User: The target is an HTH arsR-type domain-containing protein from Maritalea.

Target sequence: MTNERHTTANNSSKNRDKMCVILSALADPVRLSIVEQLAEKGELPVGAISSPHSITAPAISRHLRVLESAGVIERRIDRQWRICSLQTTTIQNVIDWAQGLID

Starting binder: NEEIIAGLRALKKTILAQWKVTKPALKALFKARRAAEGKDLEERDEQRVFNGEVMVYDVVGTIDDVIEELQAQQ

The predicted pose of the binder on its target:
Amino acid sequence: MTNERHTTANNSSKNRDKMCVILSALADPVRLSIVEQLAEKGELPVGAISSPHSITAPAISRHLRVLESAGVIERRIDRQWRICSLQTTTIQNVIDWAQGLID
Amino acid sequence: NEEIIAGLRALKKTILAQWKVTKPALKALFKARRAAEGKDLEERDEQRVFNGEVMVYDVVGTIDDVIEELQAQQ
């Protein structure tokens, strides 16, 4: 138990930094819509995500990269399709963080 | 890093120039296939073209990320 209080303070700062990255990635109406679509459908090919927003391919590419970099989504190749899905552990971390605020 | 950055920008430009020619050719080939097969697959083909375009910009975005990293080292 050496330096547990110091280690706990450092972990809290790292957790705050990670949460800030996640929340920043979610702080966009288009990215929230993408997340909500993936939650509803389970997973989607990239081509299917773009239709509700009338958004260009560069914009969608950027949004997906921001979400992926923050660990909010993952992408995989399934045969000829690129498939997007939520990283449920990341979503659970947001839930746990928010619950902790009101506990 | 100026020389590497210039090379990366040239590569990005080349990739986008090639896609500018490829996209309409691919759309034309898909249209010809739909006509030959008599199938209404336009939405699926449009999704495929868009998926491919997003992939091109994923590569371009990776190049941009490397450029930004190199610039931050200066």
């Amino acid at each position: 138990m050496t330096n547990e209080r110091h280690t706990t303070a450092n972990n809290s700062s790292k957790n705050r930094d990670k949460m800030c990255v996640i929340l920043s990635a979610l702080a966009d109406p288009v990215r929230l819509s993408i997340v909500e679509q993936l939650a509803e459908k389970g997973e989607l090919p990239v081509g299917a995500i773009s239709s509700p927003h009338s958004i260009t391919a560069p914009a969608i590419s950027r949004h997906l990269r921001v979400l992926e970099s923050a660990g909010v989504i993952e992408r995989r190749i399934d045969r000829q399709w690129r498939i997007c899905s939520l990283q449920t552990t990341t979503i659970q971390n947001v839930i746990d963080w928010a619950q902790g605020l009101i506990d | 890093n100026e020389e590497i950055i210039a090379g990366l920008r040239a590569l990005k430009k080349t990739i986008l120039a090639q896609w500018k020619v490829t996209k309409p050719a691919l759309k034309a080939l898909f249209k010809a296939r739909r006509a030959a097969e008599g199938k209404d697959l336009e939405e699926r083909d449009e999704q495929r073209v868009f998926n491919g375009e997003v992939m091109v910009y994923d590569v371009v975005g990776t190049i941009d990320d490397v450029i930004e990293e190199l610039q931050a080292q200066q």

Expert: All structures and binding effects here are computed estimates that only experiments could confirm.

User: What happens in the first step, with the binder swaps N51L and G61E?

Expert: Predicted binding is weaker. Both sit on the binder's second helix, N51 grazing the target's V46, G47, Q80 and R82, and G61 grazing its R65. Leucine gives up a polar amide and glutamate adds bulk and charge, but the variant has no reliable placement to show which matters. The starting binder remains the template, the design we build on.

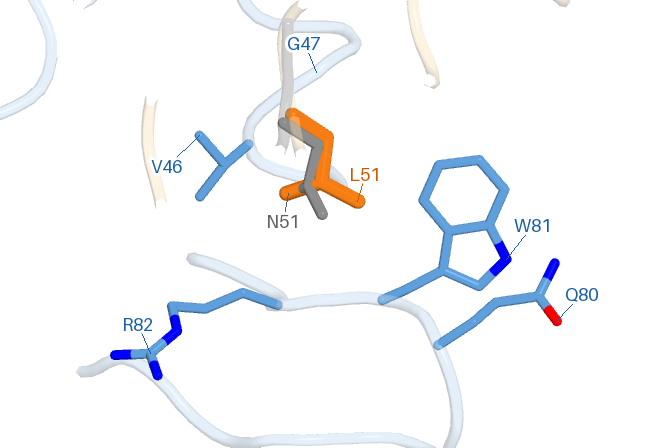
N51L is shown near the target's V46, G47, Q80 and R82, with the old side chain gray, the new one orange and target residues blue. Here and below, any dashes link polar atoms that lie close in one sampled model; only those that persist from model to model count as bonds in the text.

User: What about V54M with Y57F?

Expert: The calculation disfavors them, and the docking becomes uncertain. The binder's V54 nestles among the target's V46, A57, I60 and S61, where a longer methionine may not fit. Its Y57 rests on the target's P58, and phenylalanine keeps the ring but drops the hydroxyl. Neither swap is kept.

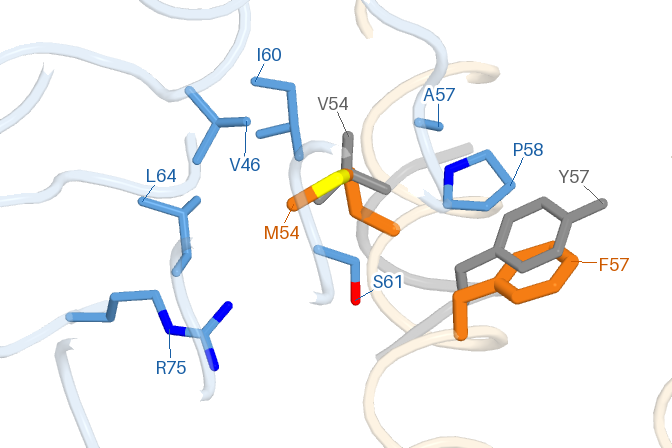
V54M and Y57F are shown with the target's V46, A57, P58, I60 and S61.

User: And R44W with G61K?

Expert: These are expected to hurt, so the template stays. The binder's R44 only brushes the target's W81, and G61 lies beside the target's R65. Lysine there could be repelled by the arginine, though with no dependable pose that is a guess.

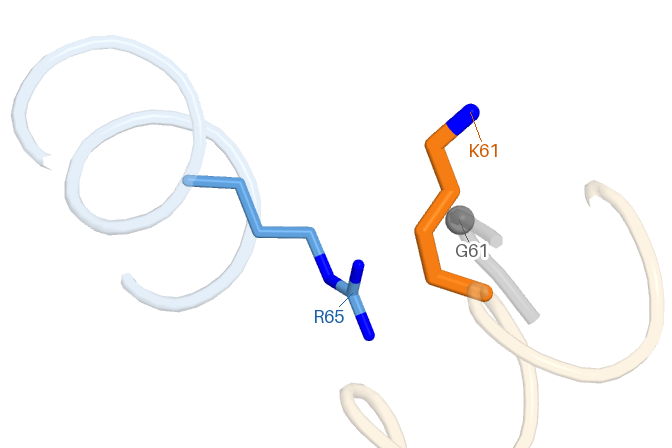
G61K is shown beside the target's R65.

User: How do R48L and D65Q fare?

Expert: Predicted binding is about the same. The binder's L48 keeps the arginine's contact with the target's W81 and adds Q80, while its Q65 replaces a salt bridge to the target's R65 with a hydrogen bond. Either both charges are dispensable or the effects cancel. The template is unchanged.

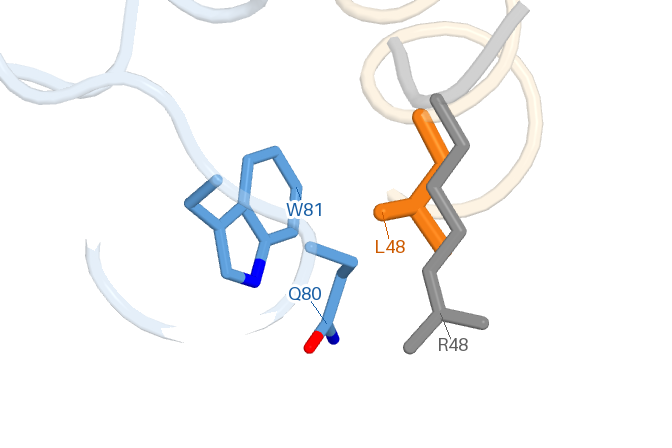
R48L is shown with the target's Q80 and W81.

User: What do N51Q and D65M do?

Expert: They are predicted to strengthen binding greatly. One carbon longer than asparagine, the binder's Q51 hydrogen-bonds to the backbone of the target's Q80 and R82 and lies against W81 and R82. M65 gives up the salt bridge and makes no lasting contact, but the target's R65 now pairs with the binder's D58 and forms a backbone hydrogen bond with its Y57. Glutamine's reach is a plausible cause, though the swaps come together and share the credit. Both enter the template.

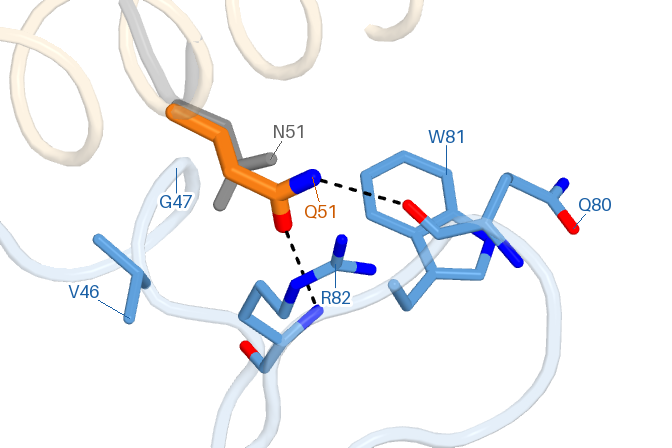
N51Q is shown with the target's V46, G47, Q80, W81 and R82.

User: What about F50V and Y57Q?

Expert: Predicted binding is far weaker, with no trustworthy pose. The binder's F50 covers the target's G47, T56, A57 and I60, and its Y57 covers P58. Small valine and polar glutamine probably cannot replace two rings on this largely nonpolar surface. The template keeps both aromatics.

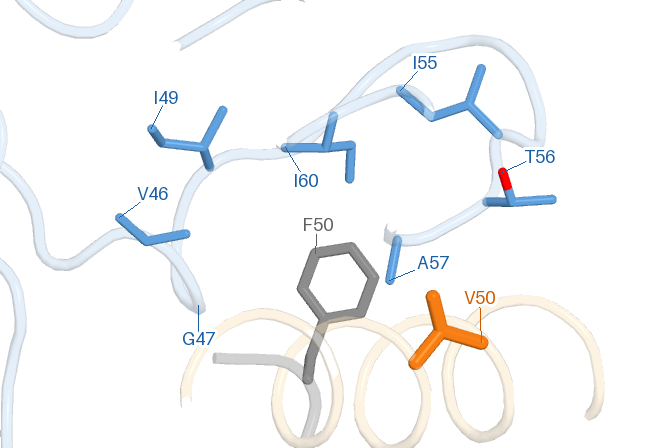
F50V is shown near the target's G47, T56, A57 and I60.

User: And F50K with Q51N?

Expert: The calculation strongly disfavors this pair and finds no convincing placement. Lysine brings charge to the patch that the binder's F50 covers, while the shorter N51 likely falls short of the backbone of the target's Q80 and R82. Either could be costly, and both are dropped.

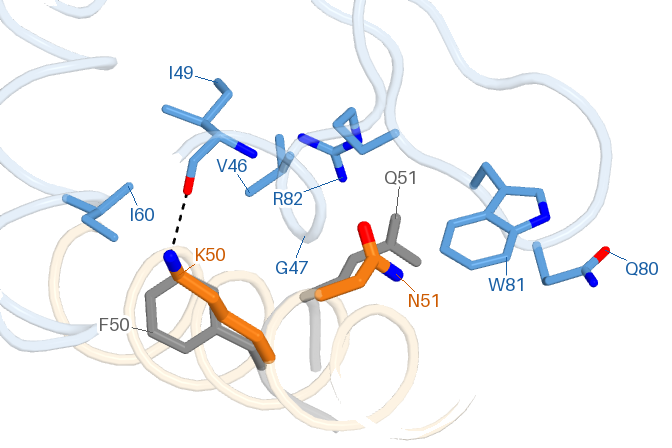
F50K and Q51N are shown near the target's G47, I60, Q80, W81 and R82.

User: How does F50P with Y57F turn out?

Expert: It is expected to hurt badly, and the template stands. Proline removes the binder's ring from the target's G47 and I60 and tends to disrupt a helix. Losing the hydroxyl at binder position 57 seems milder, but the pose is too uncertain to separate them.

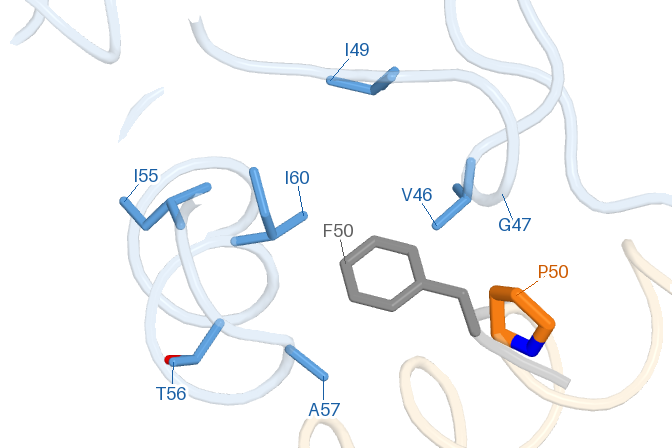
F50P, laid onto the template's pose, is shown near the target's G47, T56, A57 and I60.

User: What comes of Y57W and T62D?

Expert: Predicted binding is stronger. The binder's W57 spreads over the target's A57 as well as P58, although the backbone hydrogen bonds that Y57 makes with the target's S61 and R65 are lost. Where T62 has no stable contact, the binder's D62 forms a salt bridge with the target's R65. The binder's D58 trades its own bridge to that arginine for a backbone hydrogen bond. The broader ring and the new charge pair may each contribute, and both join the template.

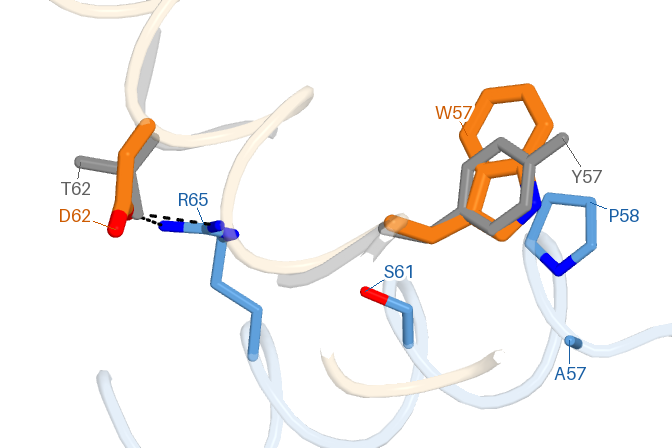
Y57W and T62D are shown with the target's A57, P58, S61 and R65.

User: What about A6E and G61N?

Expert: The calculation disfavors them. Position 6, on the binder's first helix, makes no persistent target contact with either side chain. The binder's N61 gains a hydrogen bond to the target's S61, so the contacts do not explain the loss. Neither swap carries forward.

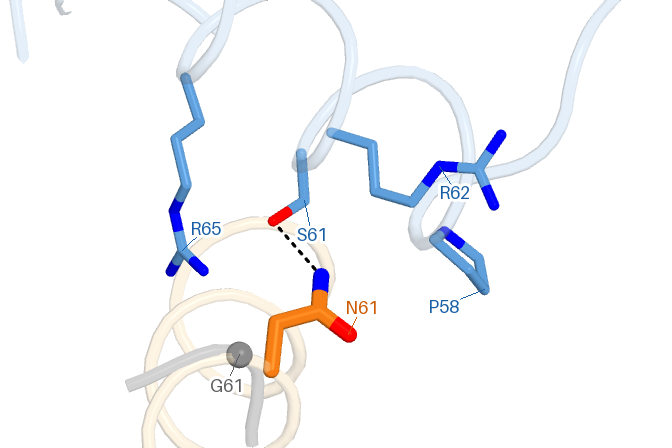
G61N is shown near the target's P58, S61, R62 and R65.

User: And G61N with M65D?

Expert: This pair is predicted to weaken binding, leaving the template as it is. The binder's N61 again bonds to the target's S61. Its M65, which in this template leans on the target's R65, gives way to an aspartate that forms a salt bridge there. G61N is common to this step and the previous one, so a side chain may be unwelcome at that spot, though the swap never appears alone.

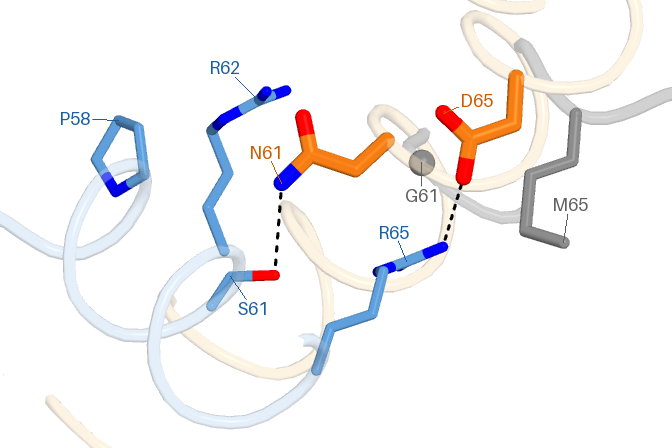
G61N and M65D are shown near the target's P58, S61, R62 and R65.

User: What do G61R and D62S do?

Expert: Predicted binding is much weaker, and no clear pose emerges. The binder would put a bulky positive charge beside the target's R65 while removing the aspartate that pairs with it. Crowding, repulsion and the lost bridge are all possible causes. The template keeps G61 and D62.

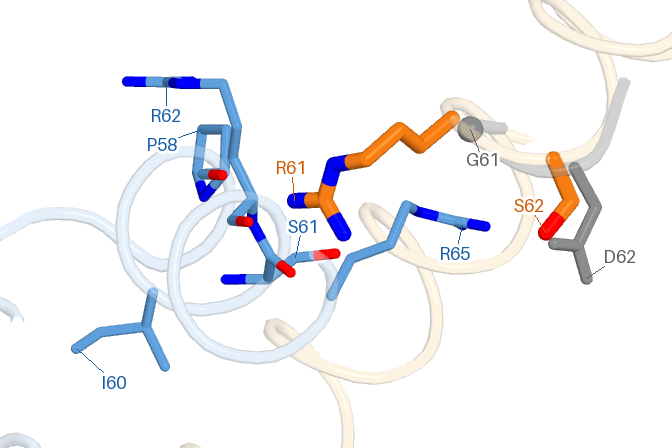
G61R and D62S, laid onto the template's pose, are shown near the target's S61, R62 and R65.

User: How about F50N with D62S?

Expert: They are expected to hurt severely and are not kept. The binder's N50 touches the target's G47 and hydrogen-bonds to its backbone, but loses the ring's contacts with S50, T56, A57 and I60. The binder's S62 holds the target's R65 by a hydrogen bond in place of a salt bridge. Small polar groups apparently cannot make up for the lost packing and charge.

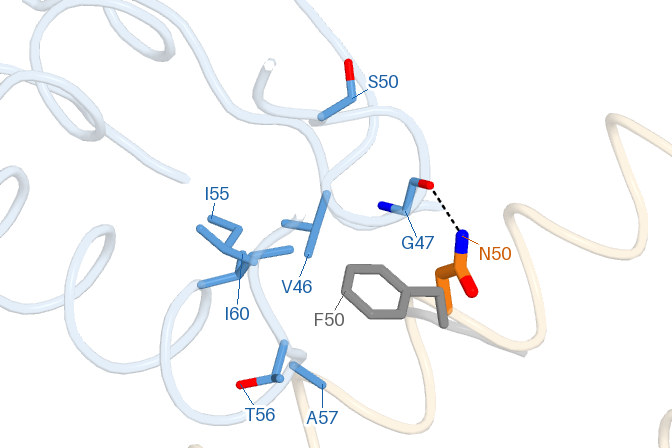
F50N is shown with the target's G47, S50, T56, A57 and I60.

User: And Q47H with F50P?

Expert: The calculation heavily disfavors them, so the template holds. The binder's Q47 lies against the target's G47, A48 and W81, where a stiffer histidine might fit differently, but there is no credible pose to check. Proline again removes the binder's F50 ring and may bend the helix, which makes it the likelier cause.

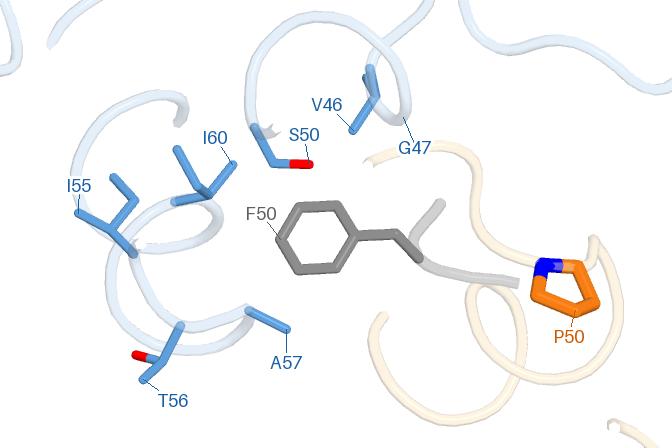
F50P, laid onto the template's pose, is shown near the target's G47, S50, T56, A57 and I60.

User: What happens with Q51R and W57Y?

Expert: These are predicted to weaken binding sharply. The binder shifts, and its R51 rests on the target's G47, losing glutamine's bonds to the backbone of Q80 and R82. Its Y57 keeps the target's P58 and regains a backbone hydrogen bond with S61, but misses A57. The binder's D58 picks up the target's V46 and R82, while its R44 leaves W81 and its Q47 leaves G47 and A48. Tyrosine is tolerated in earlier templates, so the long, charged arginine is the stronger suspect. Both swaps are set aside.

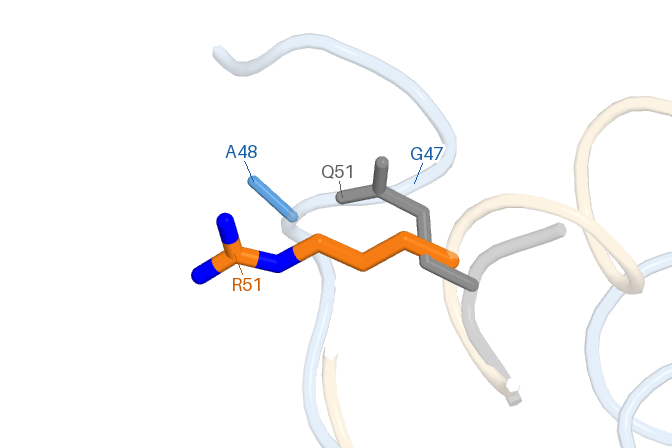
Q51R is shown near the target's G47 and A48, with the old binder laid onto the new pose.

User: And R48F with D58N?

Expert: Predicted binding is far weaker, and the template is retained. The binder's F48 touches the target's Q80 and W81, as leucine does in the earlier neutral step. Its N58 keeps the hydrogen bonds with the target's S61 and R65 but loses the salt bridge to R75. That missing charge is the likelier cause, though phenylalanine's bulk cannot be ruled out.

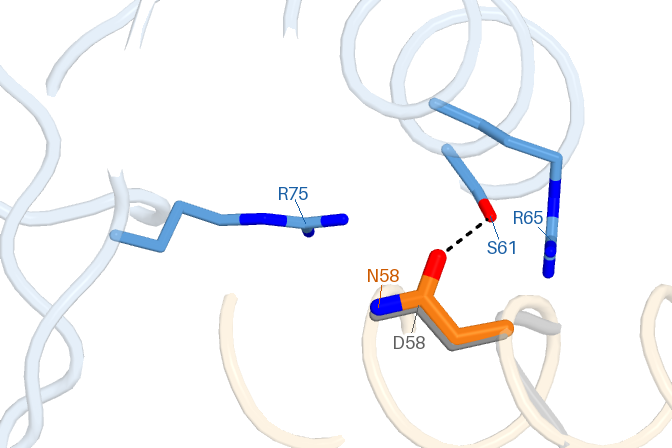
D58N is shown with the target's S61, R65 and R75.

User: Which design is best overall?

Expert: The template carrying N51Q, Y57W, T62D and D65M. Its predicted binding is far stronger than the starting binder's, and its interface is modelled with confidence.

Final binder: NEEIIAGLRALKKTILAQWKVTKPALKALFKARRAAEGKDLEERDEQRVFQGEVMVWDVVGDIDMVIEELQAQQ

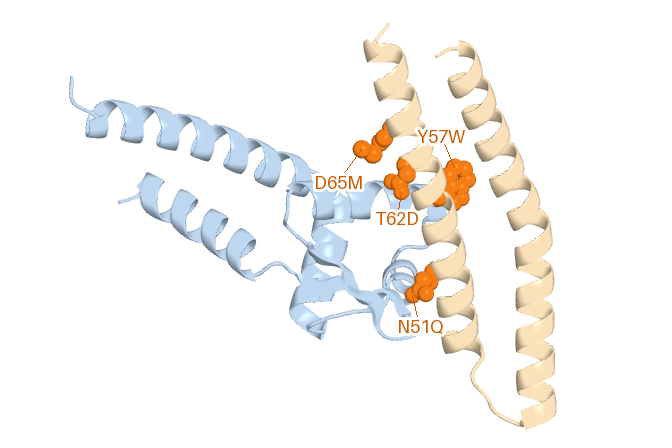
The final complex has the target in pale blue, the binder in pale orange and the side chains that differ from the start as orange spheres.

User: What does this target want from a binder?

Expert: The predictions favor one helix combining nonpolar packing with well-placed polar groups, although paired swaps make each position's role an inference. For packing, they favor the binder's F50 over the target's G47, S50, T56, A57 and I60, a compact V54 beside the target's V46 and I60, and a broad W57 over the target's A57 and P58. The binder's Q51 supplies a neutral amide long enough to reach the backbone of the target's Q80 and R82. Acids at binder positions 58 and 62 meet the target's R75 and R65, respectively, with the binder's M65 also resting on that R65. Binder position 48, against the target's W81, appears to accept arginine or leucine.

The calculations argue against small, polar, charged or helix-breaking replacements for the binder's F50, against shortening or charging its Q51, and against neutralizing its D58 or D62. They also favor leaving binder position 61 as glycine, since every variant with a side chain there has weaker predicted binding, even when it adds a hydrogen bond.